User: How does this nanobody sit on its target, a hemerythrin-like domain-containing protein from Desulfuromonadaceae?

Target: MSLMYWTPEIAVGVERIDNEHKAMIERVNRLVVAIEEGREEEEIRSLFIFLRDYTQNHFAAEEELMSSIRYPEMDSHIAEHREFRANLDRFEKEIGTEEMTIELRGRFDELIINWLFDHICQRDRALGKFLGA

Starting nanobody: QVQLVETGGGLVQAGGSLRLSCAASGNISSFDGLGWFRQAPGKQRELVAAISNDGSTNYADSVKGRFTISRDNTKGSVYLQMNSLKPEDTAVYYCAAYTLYGGILFIEYWGRGTQVTVSS

The two are predicted to dock like this:
């Protein structure tokens, strides 16, 4: 089982954004613990509630920031946010009507969890480096 | 397999000092570093300090200037010097081996933990 921890290397340099990244990582760690305890279905449902709010507020804050600084990669960054919202909607519907299979959980891990960390580590980190330049 | 064994915990008065040791054995060359984490009752386990194989360090803001992580590469040991201890430092302290991906620490192994209690 792999718990995950934020480090300053992935700081964007904007307190709200960095705190929201920390909160998301902590929330995913609750899922990792729940898997060990056999409660992953309950925690996955709770995580979707969190992610719906997160994508509304966090992505909006990032998009407003990128617009205000005329970030060169803004369009491609926003396109990734749109793709994630679509994937989140699709999986939320499946989770609500289907039993949690190994295959469904594997797709959730890849398309939701891994996507979030790759986005933070690559796209949001690149935004942070642009801000500090 | 990796084994991590913590020592050095105990009871100390506020303002005092403790030094924790972590002996790491097994296939430790496959990790990017070692670190100290702590968990107070009812709270999530949090990073205290980490030292990567390249010598770079990370500290929680709450311990900067008071705690120092160091490593003895010849023994495979990591140490946490804790000075100016406060009651809020009371927790079980865990040694951990981690990998880094994109600047996130992924914990691969945990020690059993050692209790640190700081009395007021």
């Amino acid at each position: 089982m792999s718990l995950m921890y934020w480090t300053p290397e992935i700081a964007v340099g904007v307190e709200r954004i960095d705190n929201e990244h920390k909160a998301m990582i902590e929330r995913v760690n609750r899922l990792v613990v729940a898997i060990e305890e056999g409660r992953e279905e309950e925690e996955i449902r709770s995580l979707f509630i969190f992610l719906r709010d997160y994508t509304q507020n966090h992505f909006a804050a990032e998009e407003e920031l990128m617009s205000s600084i005329r970030y060169p990669e803004m369009d491609s960054h926003i396109a990734e946010h749109r793709e994630f919202r679509a994937n989140l909607d699709r999986f939320e519907k499946e989770i609500g009507t289907e039993e949690m299979t190994i295959e469904l959980r594997g797709r959730f891990d890849e398309l939701i969890i891994n996507w979030l960390f790759d986005h933070i580590c690559q796209r949001d980190r690149a935004l942070g480096k642009f801000l500090g330049a | 397999q990796v084994q991590l064994v913590e020592t050095g915990g105990g009871l100390v008065q506020a303002g005092g000092s403790l030094r924790l040791s972590c002996a790491a054995s097994g296939n430790i060359s496959s990790f990017d570093g070692l670190g100290w984490f702590r968990q107070a009752p009812g709270k999530q386990r949090e990073l205290v300090a980490a030292i990567s194989n390249d010598g770079s360090t990370n500290y929680a803001d709450s311990v900067k200037g008071r705690f120092t992580i160091s490593r003895d590469n010849t023994k495979g040991s990591v140490y946490l010097q804790m000075n100016s201890l406060k009651p809020e430092d009371t927790a079980v302290y865990y040694c951990a081996a981690y990998t880094l991906y994109g600047g996130i620490l992924f914990i691969e192994y945990w020690g059993r933990g050692t209790q640190v209690t700081v009395s007021s």

Reply: Its CDR3 loop runs along the target's N-terminal segment, pairing backbones with target L3 and Y5, while framework residues F37, R45 and W110 meet the same stretch. All structures and outcomes here are computed, not measured. Numbering is sequential along each chain. Each nanobody mutant is built on and compared with the reference, the best design so far. Mutations lie in CDR3 unless noted.

User: What does Y101H+L105M+I107L do?

Reply: Y101 grazes target D118, C121 and Q122. L105 rests on target Y5 and T7, and I107 on target L3 and Y5. Predicted affinity falls. The backbone pairing survives, but M105 and L107 pack only against target Y5, so thinner packing may contribute.

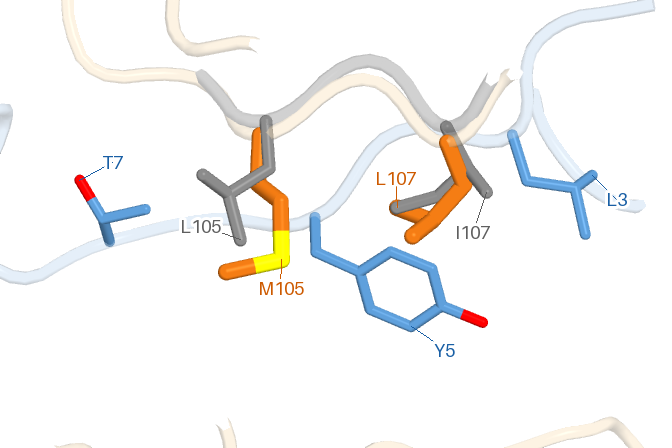
L105M and I107L near target L3, Y5 and T7, with old side chains gray, new ones orange and target residues blue. In every panel, a dashed line is a polar contact in that particular model; a bond that most other predictions lack is treated as absent in the text.

User: And E108D?

Reply: E108 brushes target S2. The prediction is essentially unchanged. The shorter acid hydrogen-bonds to that serine while binder I107 loses its own bond there, possibly an even trade.

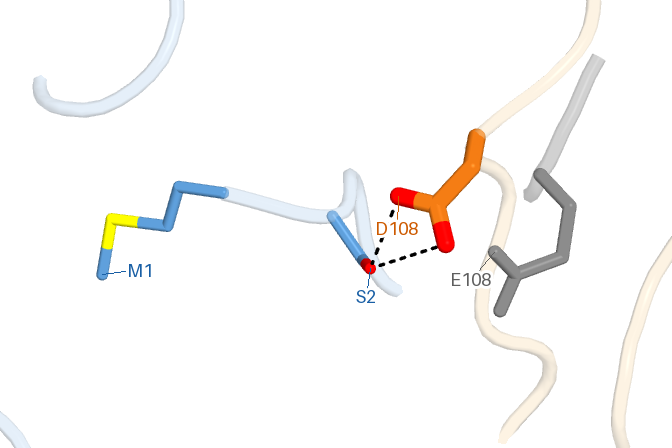
E108D beside target M1 and S2.

User: What about Y101I+G102V+G103L?

Reply: Y101 and G102 lightly touch the area around target C121, and G103's backbone bonds to target T7. The result is a large predicted loss, with no reliable placement. Glycines allow tight turns that bulkier residues may prevent, though no single mutation can be blamed.

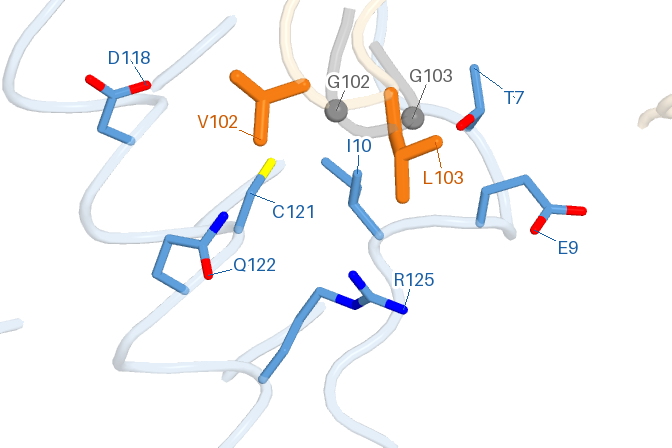
G103L and G102V near target T7, I10 and R125.

User: How does Y101V+G103L+I104V fare?

Reply: Besides Y101 and G103, this changes I104, which nestles among target M4, I10, F117 and C121. It comes out far behind in the prediction. The binding geometry is uncertain; a strained turn or an underfilled hydrophobic patch could be responsible.

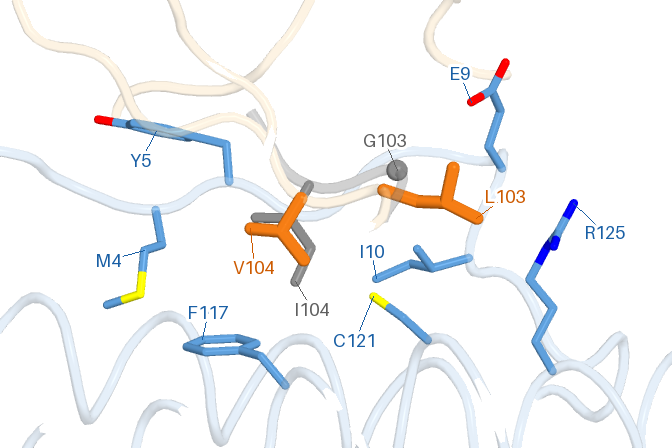
I104V and G103L near target M4, I10, F117 and C121.

User: What happens with E108L?

Reply: This removes the acid skimming target S2. Predicted affinity holds level. L108 finds no lasting partner and binder I107 loses its bond to target S2, suggesting that neither the charge nor that bond matters much.

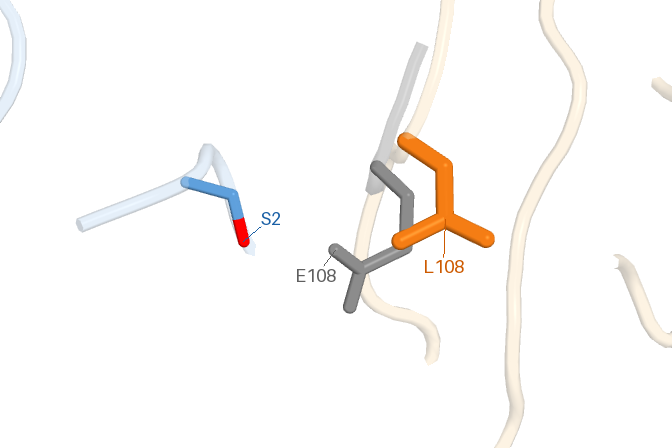
E108L beside target S2.

User: And Y101R+G103R+I107R?

Reply: Y101 is peripheral, G103 bonds to target T7, and I107 lies against target L3 and Y5. Predicted affinity falls sharply, and no dependable complex emerges. Three long, positive side chains probably suit this close, partly hydrophobic fit poorly.

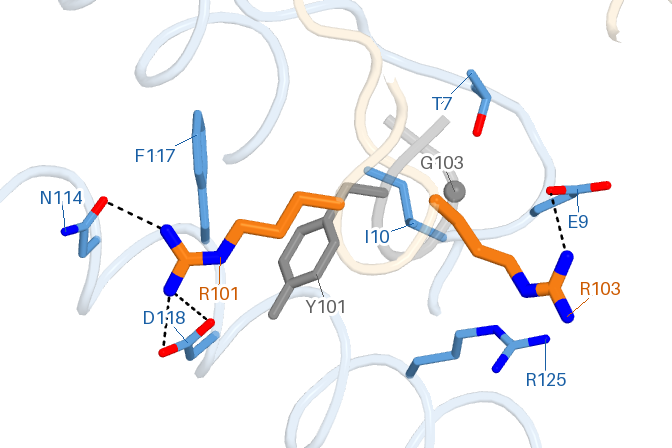
G103R and Y101R near target T7, E9, D118 and R125.

User: What comes of Y101L+L105F+E108I?

Reply: Y101 and E108 make only glancing contacts, whereas L105 sits on target Y5 and T7. The predicted loss is large, and the nanobody's position is unresolved. A rigid ring at 105 may crowd the paired backbones, but the other mutations could share the blame.

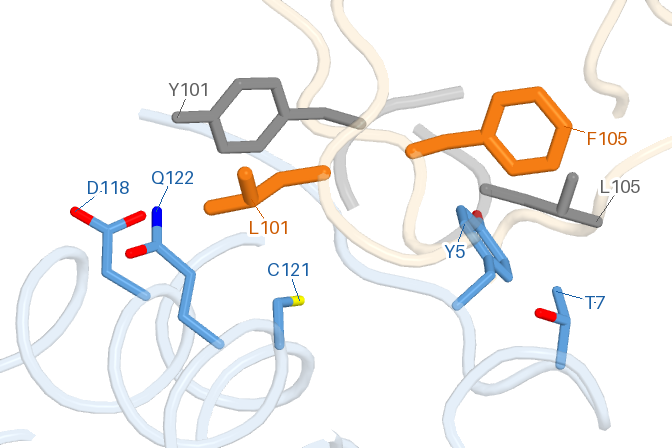
L105F and Y101L near target Y5, T7, D118 and C121.

User: What about I107F?

Reply: I107 covers target L3 and Y5 and bonds to target S2. The prediction is about even. F107 keeps the backbone pairing and the packing on target Y5. Binder W110 gains a bond to target M1's backbone, perhaps offsetting contacts that binder R45 and L105 lose with target Y5.

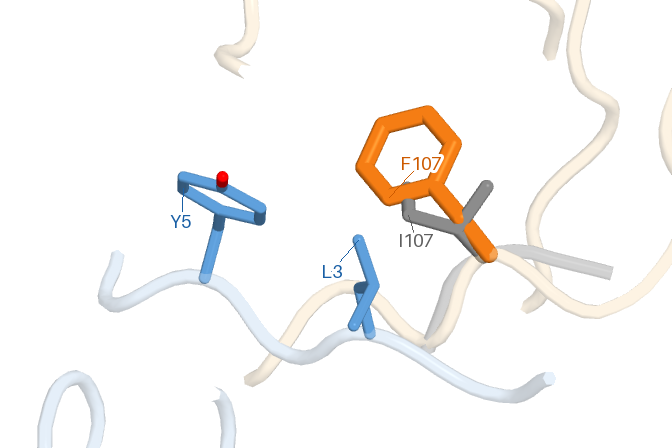
I107F beside target L3 and Y5.

User: How does N58K+Y101E+L105S do?

Reply: N58, in CDR2, grazes target T7 and P8, Y101 sits at the rim, and L105 covers target Y5 and T7. This brings a large predicted loss. With no trustworthy placement, contacts cannot explain it.

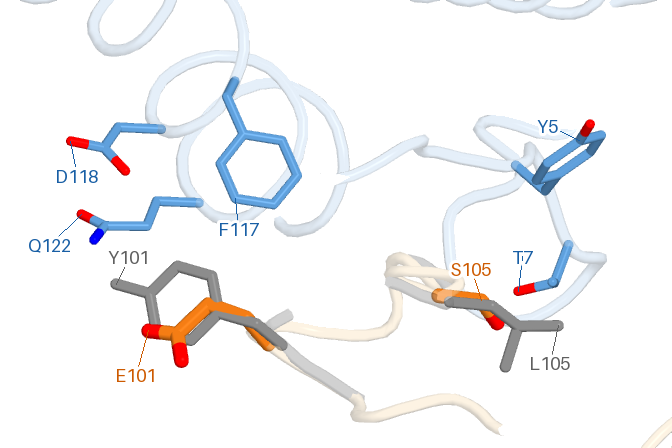
L105S and Y101E near target Y5, T7, D118 and Q122.

User: And F106H?

Reply: F106 leans on target M4. Predicted affinity rises, and this mutant becomes the reference. H106 still meets target M4, binder W110 gains a bond to target M1's backbone, and binder I107 loses its bond to target S2. Those last changes also accompany the neutral I107F, so the contacts leave the gain unexplained.

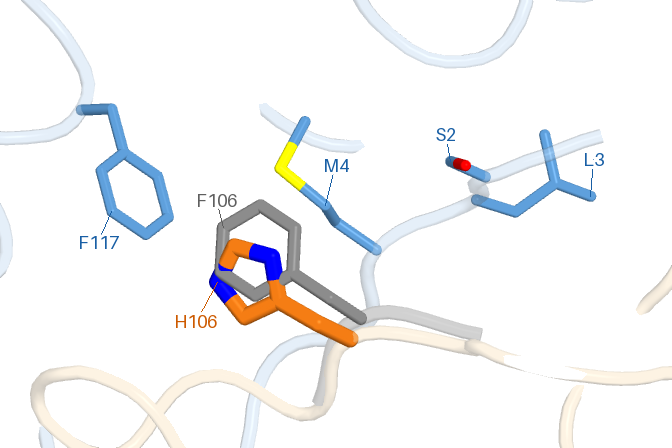
F106H near target S2, L3, M4 and F117.

User: What does I107R do alone?

Reply: I107 pairs backbones with target L3 and lies across target L3 and Y5. The mutant comes out far behind in the prediction, without a credible pose. This hydrophobic spot probably cannot accommodate a long, charged side chain.

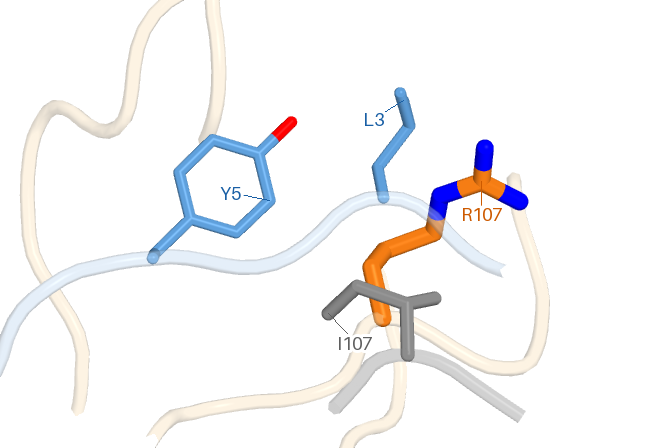
I107R beside target L3 and Y5.

User: What about Y101E+I107P+E108R?

Reply: Y101 skims target D118 and C121, I107 holds target L3 and Y5, and E108 now has no regular partner. This is a predicted gain, and all three mutations join H106 in the reference. E101 makes no lasting contact, and R108 brushes target S2. P107, lacking a backbone NH, gives up the pairing with target L3 but stays against target Y5, which binder L47 now also meets. Binder W110 lets go of target M1 and L3, and binder I104 of target I10. Proline may stiffen the loop in a useful shape, though its effect is not isolated.

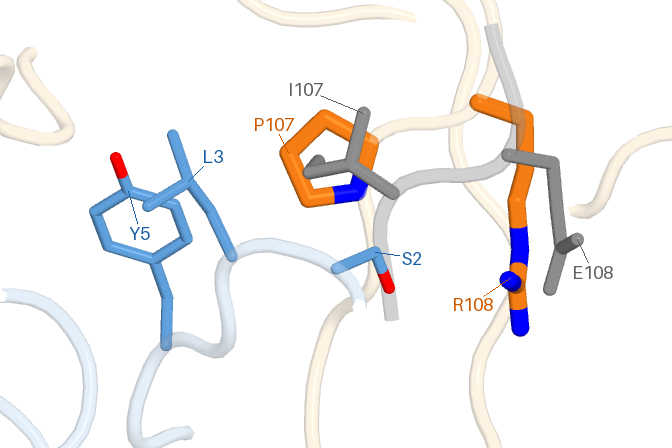
I107P and E108R near target S2, L3 and Y5.

User: How does L105A fare?

Reply: L105 pairs backbones with target Y5 and covers target Y5 and T7. Predicted affinity hardly moves, so leucine stays. A105 keeps only the pairing, while binder N58 gains a bond to target W6's backbone. The main chain may matter more here than the side chain.

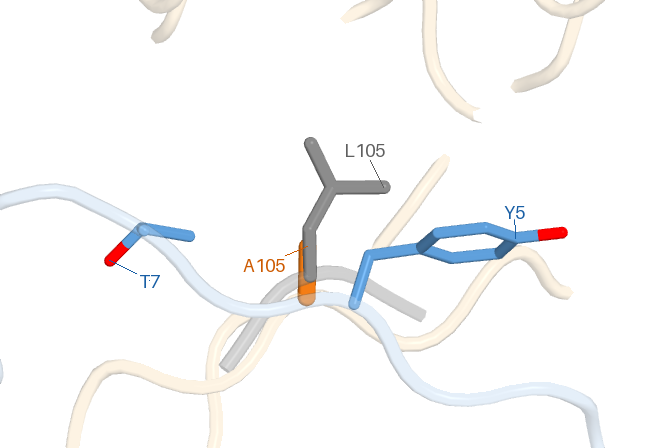
L105A beside target Y5 and T7.

User: And I104T?

Reply: I104 presses against target M4, F117 and C121. The mutant comes out behind in the prediction. T104 only grazes target Y5, T7, I10 and C121, suggesting that threonine is too small and polar for this hydrophobic patch.

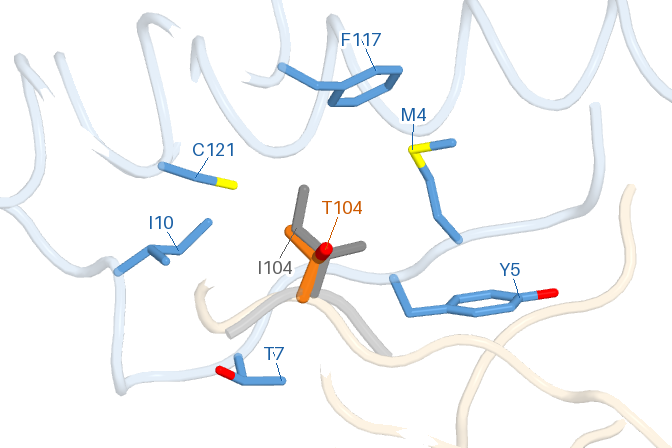
I104T near target M4, I10, F117 and C121.

User: What happens with N58R+G102D+L105F?

Reply: N58 rests on target P8, G102 brushes target I10, C121 and R125, and L105 covers target Y5 and T7. Predicted affinity falls steeply, leaving no reliable structure to inspect. Losing the glycine or adding bulk at 105 could each disturb the loop, and the arginine may also play a part.

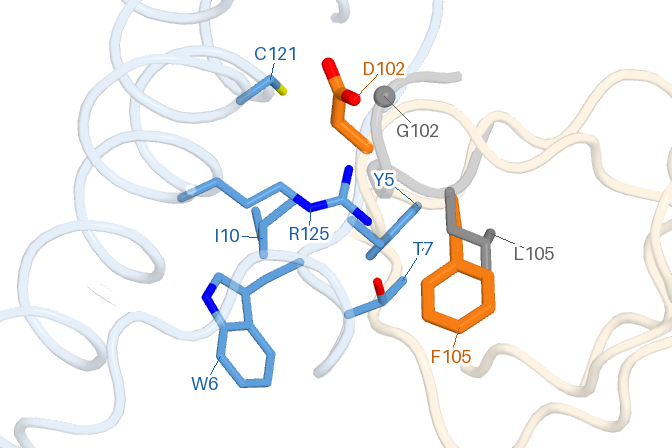
L105F and G102D, laid onto the reference's pose, near target Y5, T7, I10 and R125.

User: What about N58L+I104M+H106F?

Reply: N58 meets target P8, I104 target M4, F117 and C121, and H106 target M4. The mutant comes out ahead in the prediction and becomes the reference. L58 spans target T7 and P8. M104 keeps isoleucine's partners and adds target Y5, I10 and I25. The restored F106 reaches target M4 and F117, and binder R108 bonds to target S2. Long, flexible methionine plausibly fills the patch better, but the credit belongs to the combination.

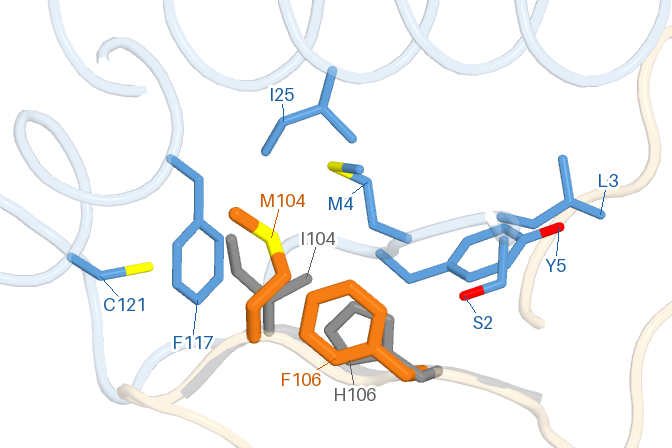
I104M and H106F near target M4, Y5, I25, F117 and C121.

User: And L58S+G103R+L105Y?

Reply: L58 lies on target T7 and P8, G103 bonds to target T7, and L105 covers target Y5 and T7. A large predicted loss follows, with no convincing placement. Crowding at 103 and 105 is a possible cause, as is lost packing at 58.

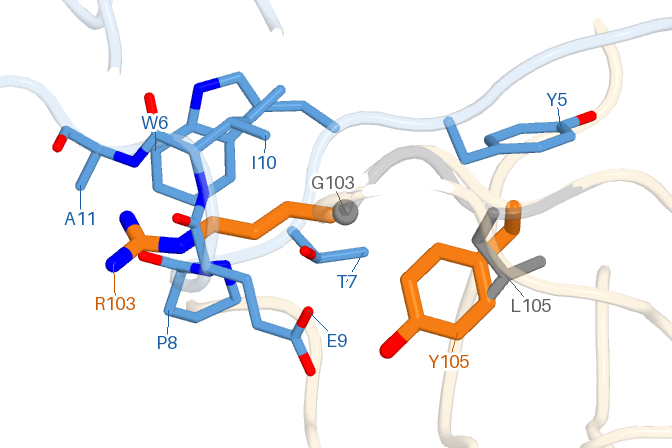
G103R and L105Y, laid onto the reference's pose, near target Y5, T7, E9 and I10.

User: How does L100G+G102K+L105S do?

Reply: L100 grazes target T7 and E9, G102's backbone bonds to target R125, and L105 rests on target Y5 and T7. Predicted affinity falls a long way. The nanobody shifts: G100 has no steady partner, K102 merely skims target F117 and D118, and S105 keeps only its backbone pairing. Framework Q44 loses target E26 and R30, and framework R45 its bond to target Y5. A reshaped loop may be pulling the framework out of position.

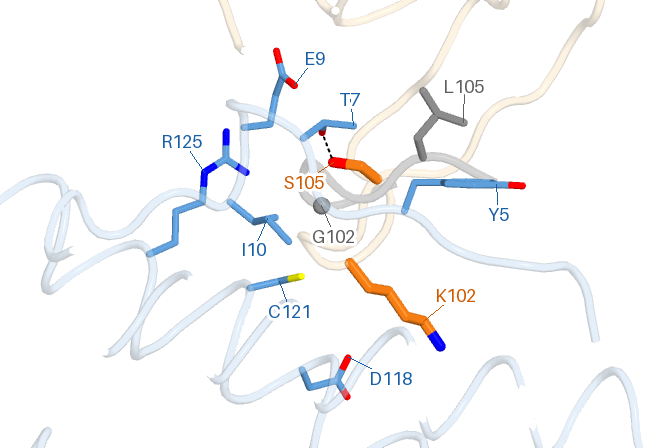
L105S and G102K near target Y5, T7, D118 and R125.

User: Which design is best overall?

Reply: The one carrying N58L+Y101E+I104M+I107P+E108R, with 106 back to phenylalanine. It comes out far ahead of the start in the prediction, and its interface is modelled with confidence.

Final nanobody: QVQLVETGGGLVQAGGSLRLSCAASGNISSFDGLGWFRQAPGKQRELVAAISNDGSTLYADSVKGRFTISRDNTKGSVYLQMNSLKPEDTAVYYCAAYTLEGGMLFPRYWGRGTQVTVSS

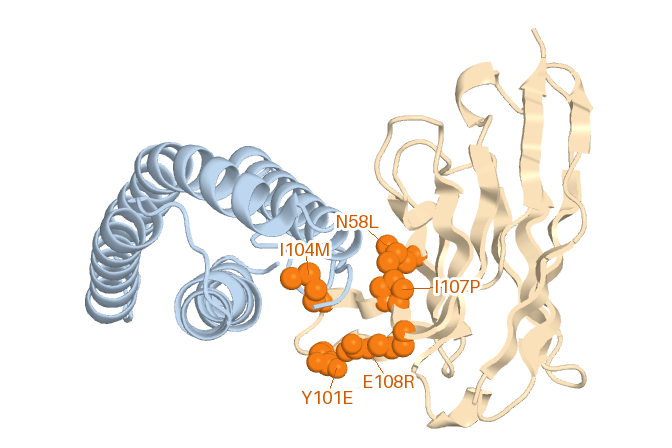
The whole final complex, with the target pale blue, the binder pale orange and side chains that differ from the start as orange spheres.

User: What does this target want from a binder?

Reply: The predictions favor a CDR3 that grips through its backbone, with binder 105 pairing with target Y5, G103 bonding to target T7 and G102 to target R125. They favor a sizeable hydrophobic residue at 104, such as methionine, reaching target M4, I10, I25, F117 and C121, and a ring at 106 against target M4. Target Y5 is surrounded by binder F37, L47, L105 and a nonpolar residue at 107, where proline fits. At the edges, binder L58 covers target T7 and P8, and Q44 meets target E26 and R30, while 108 tolerates varied chemistry and 101 need not be aromatic.

The predictions disfavor arginine at 107 and threonine at 104. Every mutant that replaces G102 or G103, or puts an aromatic ring or serine at 105, also shows a large predicted loss, although those changes always come with others.